# Side chains at an interface: a minibinder for a polyketide cyclase

Our target was a polyketide cyclase from Actinomycetota, possibly a single domain of it.

Target sequence: MGTVRRFGFIECDADTVWAFVGAPERLHEWFPITSCRVEGNKRWIVLAAGITFEEDIVTLDHDLRRFQYKIVNNPLITFHLGTVDVIPDGPNRCLLMYSTDMEPEVLALPIGGAAGVGIAKVKEMFDRK

Starting minibinder: VKLRGKNVSVSPRALEVLERIVEKVREKYGPELAEKFARFLENGEFPDDAGRDLEIFFELYSN

Predicted complex (target, then binder):
């Protein structure tokens, strides 16, 4: 089991950040993908040259500020769980955490890279000046 | 290639696969892109085109 965890403090309240990252259909606005579409508990994401992933939304908990998803129907992937958490740190800051647990283990690495880029994007968008 | 993050746990075999993929990037796209690609995978740092890097990984892994 490969595991990768990325995180960053966002100088913005948890509810404002969660309203963005906890909207599964907005992933392409901060994660480095071309597009995504949500229907019910399913999400389809498209990479730059057209590689597509189908995903199940398994947790979307607005009280915990936790979103979890799984890539499904992919012959390269035997297990995947992605987790996004927004944790309050006082009224004006939060911790954004993005982790991936995966088999084959090596596939966690590119997703972890993209998660790090995504967290940096959220920080750019939401840190108060 | 050895990962040096507190937030990454993968086997030595996974690191060997990573190293082979980075070498394929070096051969096809040159050493500068390979270095940025390795930093993207290792640290989640901002390469110039992270969407391209993500896709190159999956393309080369599946072939």
């Amino acid at each position: 089991m490969g595991t990768v965890r990325r995180f960053g403090f966002i100088e913005c309240d948890a509810d404002t950040v969660w309203a963005f990252v906890g909207a599964p259909e907005r992933l392409h606005e901060w994660f480095p993908i071309t597009s995504c579409r949500v229907e019910g508990n399913k999400r389809w994401i498209v990479l730059a040259a057209g590689i597509t992933f189908e995903e199940d939304i398994v947790t979307l908990d607005h009280d915990l500020r936790r979103f979890q998803y799984k890539i499904v129907n992919n012959p390269l992937i035997t297990f995947h769980l992605g987790t996004v958490d927004v944790i309050p740190d006082g009224p004006n800051r939060c911790l954004l955490m993005y982790s991936t647990d995966m088999e084959p283990e090596v596939l966690a690495l590119p997703i972890g890279g993209a998660a790090g880029v995504g967290i940096a994007k959220v920080k750019e968008m939401f840190d108060r000046k | 290639v050895k990962l040096r993050g507190k937030n990454v746990s993968v086997s030595p075999r996974a690191l060997e696969v990573l190293e082979r993929i980075v070498e394929k990037v070096r051969e096809k796209y040159g050493p500068e892109l390979a270095e940025k690609f390795a930093r993207f995978l290792e640290n989640g740092e901002f390469p110039d085109d992270a969407g391209r890097d993500l896709e190159i990984f999956f393309e080369l892994y599946s072939n």

Every structure and every verdict on binding here came from prediction, and none was measured.

## Round 1

Let's begin in the binder's third helix with p.Leu54Arg, which replaced a leucine resting against target Leu47 and Pro110. The modelled interface deteriorated, so the starting design remained our reference, the design to beat. The variant could not be placed on the target with confidence. Most likely, a long, charged side chain was a poor match for this nonpolar patch.

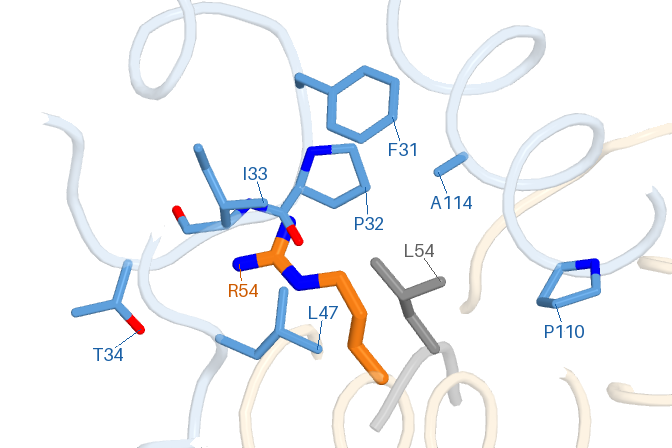
Binder p.Leu54Arg overlaid on the reference pose, with the old side chain gray, the new one orange, and target residues including Leu47 and Pro110 blue. The close-ups each come from a single predicted structure, whose polar contacts are dashed; a bond that most other predictions lack is treated as absent in the text.

## Round 2

Next came p.Phe40Trp/p.Gly51Phe. Phe40, in the binder's second helix, lay across target Gly113, Ala114 and Val117, while Gly51, in the third, grazed target Pro32 and Ala48. The pair was predicted to be damaging and was dropped. No reliable pose emerged. Both substitutions added bulk, so crowding was plausible, though we could not tell at which site.

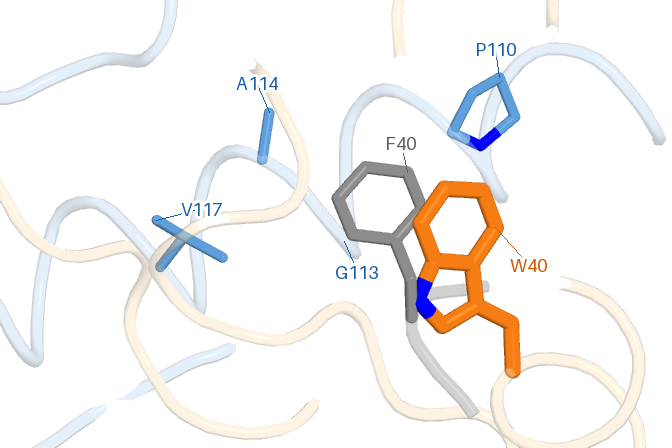
Binder p.Phe40Trp overlaid on the reference pose, beside target Gly113, Ala114 and Val117.

## Round 3

With p.Val8Ala, a binder loop residue that touched target Val4 lost two methyl groups. The modelled interface improved greatly, and this became the reference. Ala8 still met Val4, while binder Leu3 lost its contact with target Leu109. The contacts alone did not explain the gain; perhaps the smaller residue let the loop settle more easily along the target's strand.

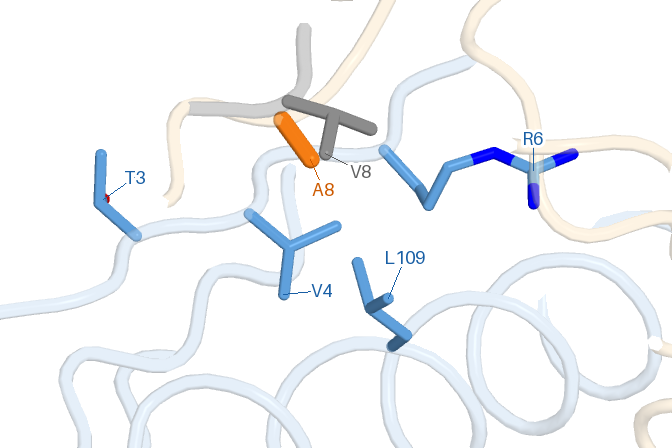
Binder p.Val8Ala among target Thr3, Val4, Arg6 and Leu109.

## Round 4

In the same loop, p.Gly5Pro replaced a glycine with no consistent target contact. The substitution was predicted to be advantageous and was carried forward. Pro5 now leaned on target Leu109, and binder Asn7 gained a contact with target Phe7. Proline offered both a nonpolar ring and a stiffer backbone, and either could have contributed.

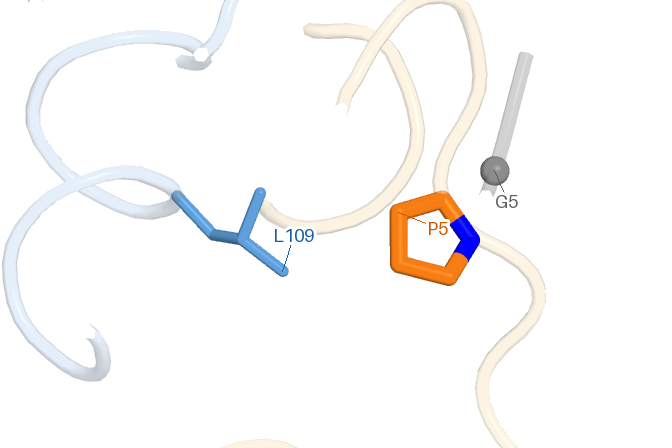
Binder p.Gly5Pro next to target Leu109.

## Round 5

What about p.Ser9His? This binder loop serine made a backbone-to-backbone hydrogen bond with target Thr3. The change was predicted to be neutral, and the reference kept its serine. Histidine made the very same bond, presumably because an interaction between backbones asked little of the side chain.

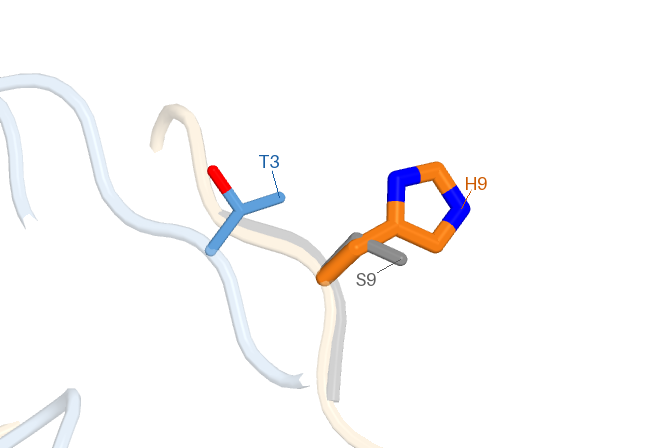
Binder p.Ser9His next to target Thr3.

## Round 6

Back in the binder's third helix, p.Pro47Trp/p.Tyr61Glu replaced a proline touching target Val117 and a tyrosine touching target Val106 and Leu107. This combination was expected to hurt and was set aside. Neither new residue held a steady contact. Glutamate probably suited its nonpolar neighbors poorly, and tryptophan may not have fitted the proline's space, but the effects were not separated.

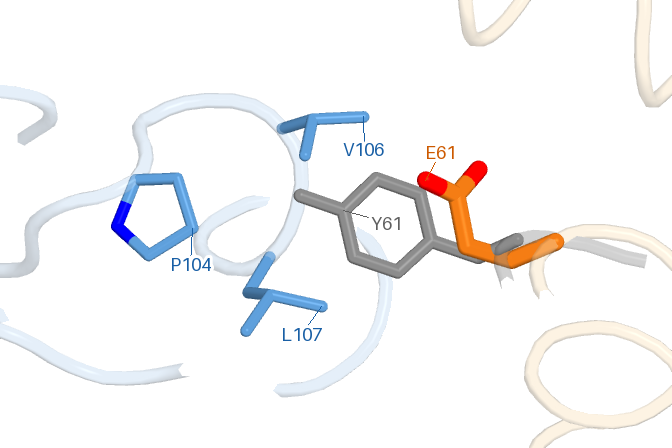
Binder p.Tyr61Glu near target Pro104, Val106 and Leu107.

## Round 7

The pair p.Asn43Ala/p.Ser62Leu altered two peripheral binder residues: Asn43, in a loop, brushed target Arg6, and Ser62, near the end of the third helix, brushed target Leu76. The modelled interface improved, and both substitutions entered the reference. Ala43 still hardly reached Arg6, whereas Leu62 packed against Leu76. That hydrophobic contact was a plausible cause, although neither change was tested alone.

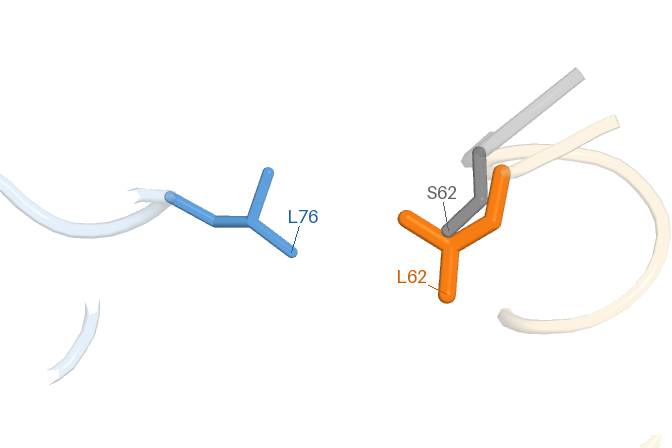
Binder p.Ser62Leu beside target Leu76.

## Round 8

Now consider p.Glu42Arg/p.Phe57Leu. Binder Glu42 hydrogen-bonded through its backbone to target Arg6, and binder Phe57 sat against target Leu107 and Pro110. The pair was predicted to be strongly deleterious, so the reference stood. Arg42 kept the backbone bond and binder Leu41 added another to Arg6, but Leu57 had no stable contact. Losing the aromatic ring's reach seemed the likelier cause, though a positive charge near Arg6 could also have mattered.

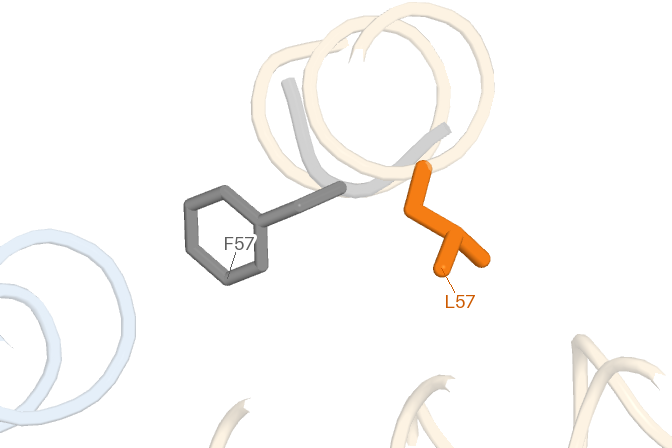
Binder p.Phe57Leu, with the earlier binder overlaid on the new pose and no target residue near enough to draw.

## Round 9

In p.Ser11Tyr/p.Leu18Met, the binder's loop serine had a backbone hydrogen bond to target Glu105, and its first-helix leucine touched target Val106 and Leu109. The modelled interface deteriorated sharply, and neither substitution was kept. Without a trustworthy pose, we had no new contacts to inspect. A bulky tyrosine might have disturbed the loop, or flexible methionine might have packed less neatly.

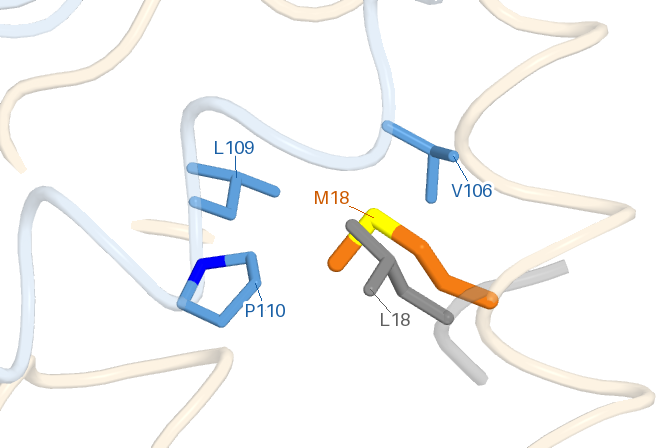
Binder p.Leu18Met near target Val106, Leu109 and Pro110.

## Round 10

We returned to binder position 54 with p.Leu54Ala. In the current reference, this leucine lay against target Pro110 and Ala114. Shortening it was expected to hurt, and the leucine stayed. Alanine only skimmed target Leu47. Together with the arginine result, this suggested that the site needed a side chain both nonpolar and long enough to reach across.

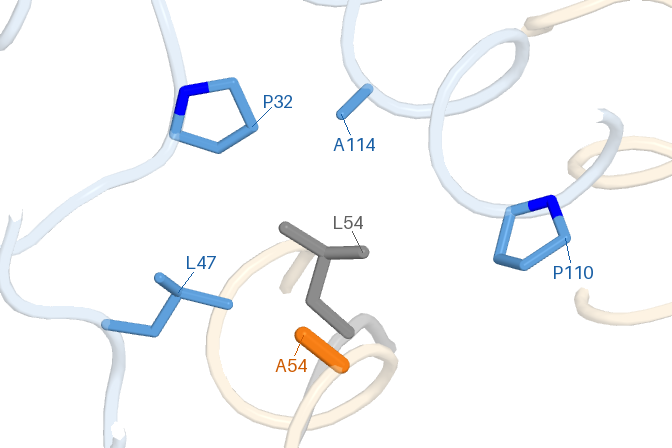
Binder p.Leu54Ala among target Pro32, Leu47, Pro110 and Ala114.

## Round 11

Two binder leucines changed in p.Leu18His/p.Leu54Phe, the first contacting target Val106 and Leu109, the second target Pro110 and Ala114. The variant was predicted to be severely damaging and went no further. Its placement on the target was uncertain. Histidine may have been too polar for its patch, or phenylalanine too large for its gap; the pairing left both possibilities open.

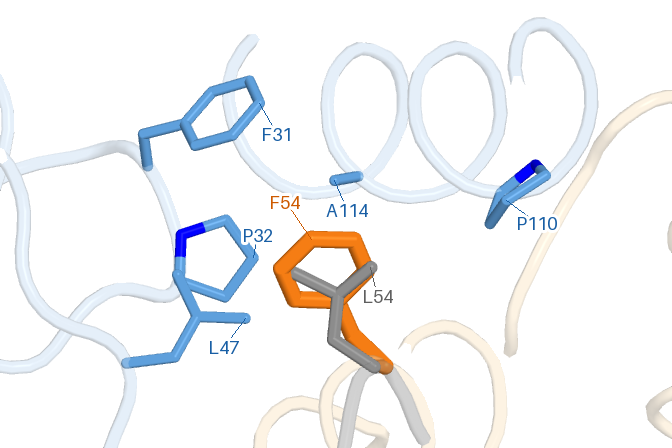
Binder p.Leu54Phe with target Phe31, Pro32, Leu47, Pro110 and Ala114.

## Round 12

Then came p.Ala43Thr/p.Leu54Ala, changing the binder alanine that grazed target Arg6 and, again, the leucine on target Pro110 and Ala114. The modelled interface deteriorated, leaving the reference unchanged. Thr43 made a backbone hydrogen bond to Arg6, but Ala54 had no lasting contact. Since p.Leu54Ala had been unfavorable alone, the new bond apparently failed to make up for the lost packing.

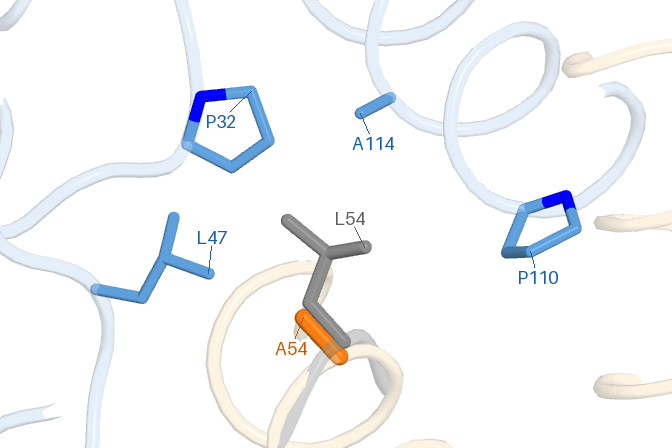
Binder p.Leu54Ala in the paired variant, near target Pro32, Leu47, Pro110 and Ala114.

## Round 13

With p.Pro5Ile/p.Tyr61Phe, the binder exchanged the proline on target Leu109 and the tyrosine on target Val106 and Leu107. This was predicted to be deleterious and was not adopted. Both new residues kept those partners, although binder Val10 lost touch with Leu109. The contacts explained little; a looser loop or the missing tyrosine hydroxyl might have been responsible.

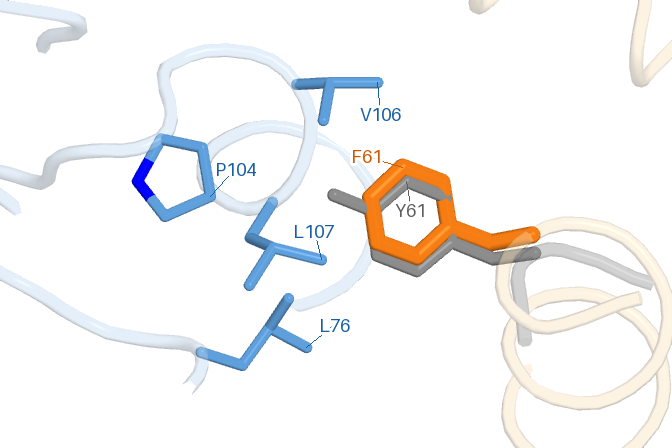
Binder p.Tyr61Phe among target Leu76, Pro104, Val106 and Leu107.

## Round 14

In p.Ser11Arg/p.Gly51Phe, the binder serine had bonded through its backbone to target Glu105, and the glycine had just reached target Pro32 and Ala48. Together the substitutions were expected to hurt badly, and the reference held. No convincing pose was found. Large replacements at either site had now appeared twice in unfavorable pairs, which hinted at crowding without establishing it.

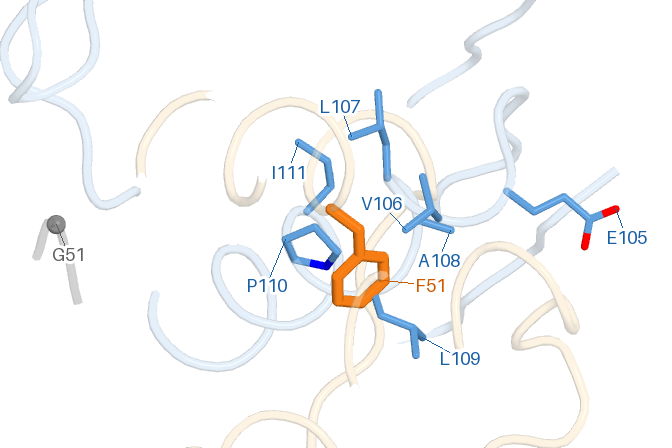
Binder p.Gly51Phe overlaid on the reference pose, with target residues Glu105 through Ile111.

## Round 15

Next, p.Leu41Val/p.Tyr61Phe trimmed two binder residues: Leu41, on target Leu109 and Pro110, and Tyr61, on target Val106 and Leu107. The pair was predicted to be damaging and was discarded. All those contacts survived, and binder Phe57 even gained one with Val106, so the contacts offered no explanation. The tyrosine's hydroxyl again came under suspicion, but the shorter valine could equally have been at fault.

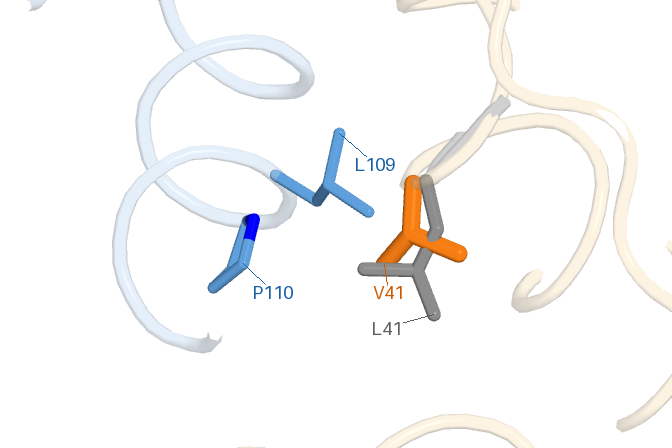
Binder p.Leu41Val beside target Leu109 and Pro110.

## Round 16

The pair p.Val17Trp/p.Gly51Glu enlarged binder Val17, which met target Val106 from the first helix, and binder Gly51, which skimmed target Pro32 and Ala48. It was predicted to be beneficial and became the reference. Trp17 stayed on Val106, and Glu51 packed against Pro32. Binder Phe58 gained target Leu107, while binder Ala14 lost Val106. Flexible glutamate may have fitted where a rigid phenylalanine could not, though tryptophan's broad surface might instead have supplied the gain.

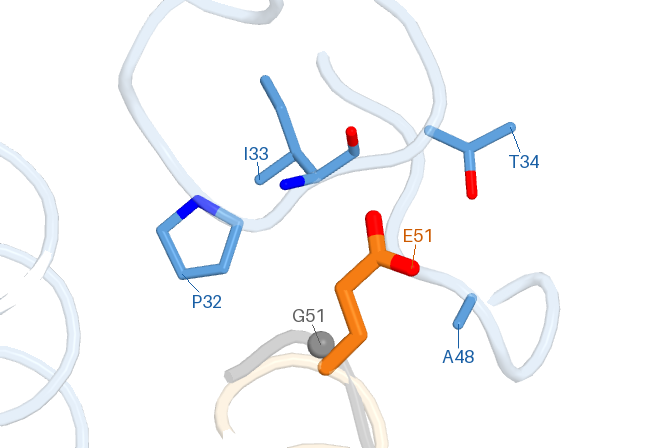
Binder p.Gly51Glu near target Pro32, Ile33, Thr34 and Ala48.

## Round 17

What about p.Asn7Gly? Binder Asn7 shared a backbone hydrogen bond with target Arg5 and rested against both Arg5 and target Phe7. The modelled interface deteriorated, so asparagine was retained. Glycine kept the bond but lost the packing, and a backbone bond between binder Gly44 and target Val117 also disappeared. Here the side chain seemed to matter, although glycine's flexibility may have added to the cost.

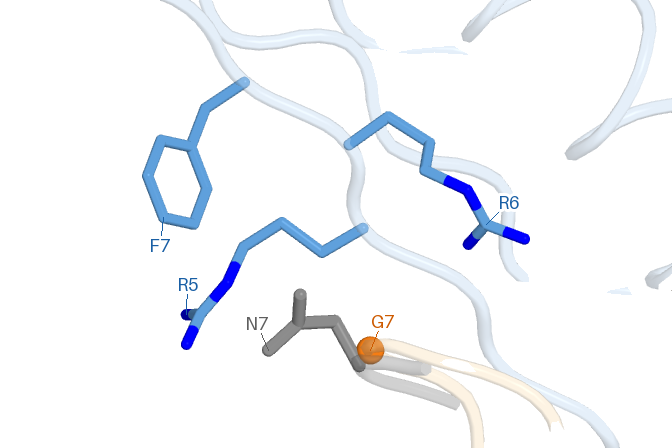
Binder p.Asn7Gly alongside target Arg5, Arg6 and Phe7.

## Round 18

In p.Asn7Trp/p.Leu18Met, that same asparagine on target Arg5 and Phe7 changed along with the binder leucine on target Val106 and Leu109. The result was predicted to be highly deleterious and was not kept. The binder found no dependable pose. Tryptophan may have crowded the target's strand, but methionine had also appeared in an earlier steep decline, so neither could take the blame alone.

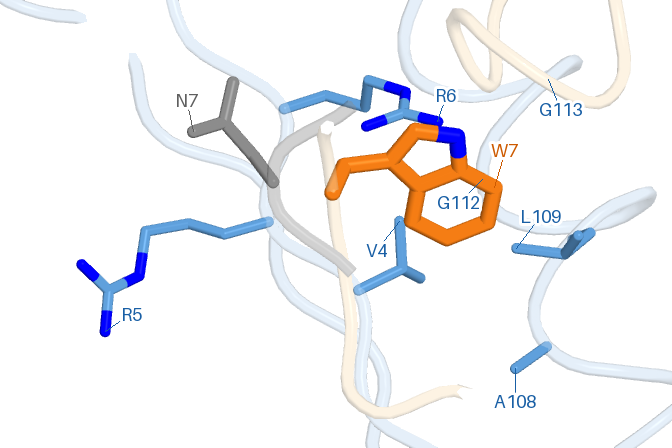
Binder p.Asn7Trp overlaid on the reference pose, near target Val4, Arg5, Arg6 and Leu109.

## Round 19

With p.Ala8Trp, we revisited the binder loop alanine touching target Val4. The substitution was expected to hurt, and alanine stayed. Trp8 reached both Val4 and target Leu109, but binder Pro5 lost Leu109, binder Phe40 lost target Pro110, and binder Gly44 lost its backbone bond to target Val117. The large ring probably displaced other parts of the binder, consistent with alanine's earlier advantage over valine.

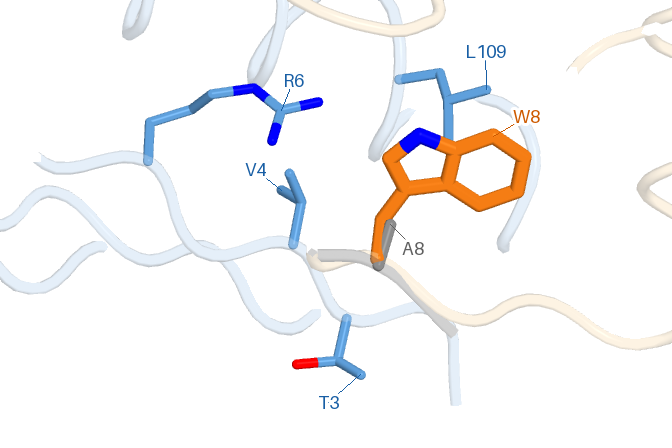
Binder p.Ala8Trp among target Thr3, Val4, Arg6 and Leu109.

## What the predictions favored

The best design was the reference from round 16, carrying p.Gly5Pro/p.Val8Ala/p.Val17Trp/p.Asn43Ala/p.Gly51Glu/p.Ser62Leu. Its modelled interface was greatly improved over the start and was predicted with confidence.

Final sequence: VKLRPKNASVSPRALEWLERIVEKVREKYGPELAEKFARFLEAGEFPDDAERDLEIFFELYLN

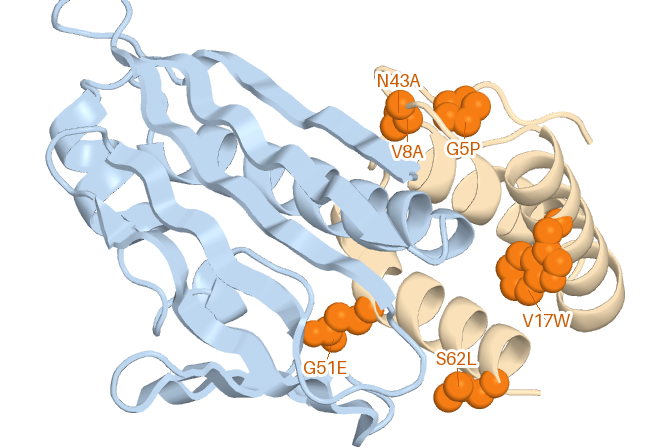
The whole final complex, with the target pale blue, the binder pale orange, and side chains that differ from the start as orange spheres.

So what did this target want? First, the predictions favored a binder loop running along the target's N-terminal strand, with binder Asn7 and Ser9 making backbone bonds to target Arg5 and Thr3. In that loop, a small alanine at position 8 gave the largest single gain, proline suited position 5, and asparagine outperformed glycine at 7. Position 9 accepted either serine or histidine.

Second, they favored nonpolar side chains covering the target helix from Val106 to Val117, supplied by binder Trp17, Leu18, Phe40, Leu41, Pro47, Leu54, Phe57, Phe58 and Tyr61. The evidence was clearest for a medium-sized hydrophobic residue at 54. Support for keeping leucine at 18 and 41, phenylalanine at 40 and 57, and tyrosine at 61 came only from paired substitutions. So did support for binder Trp17, Ala43, Glu51 and Leu62, and the last of these no longer held a steady contact in the final model.

Finally, the predictions argued against bulk at binder position 8, glycine at 7, and arginine or alanine at 54. More tentatively, they disfavored large residues at 11, phenylalanine at 51, and a charge in place of the ring at 61.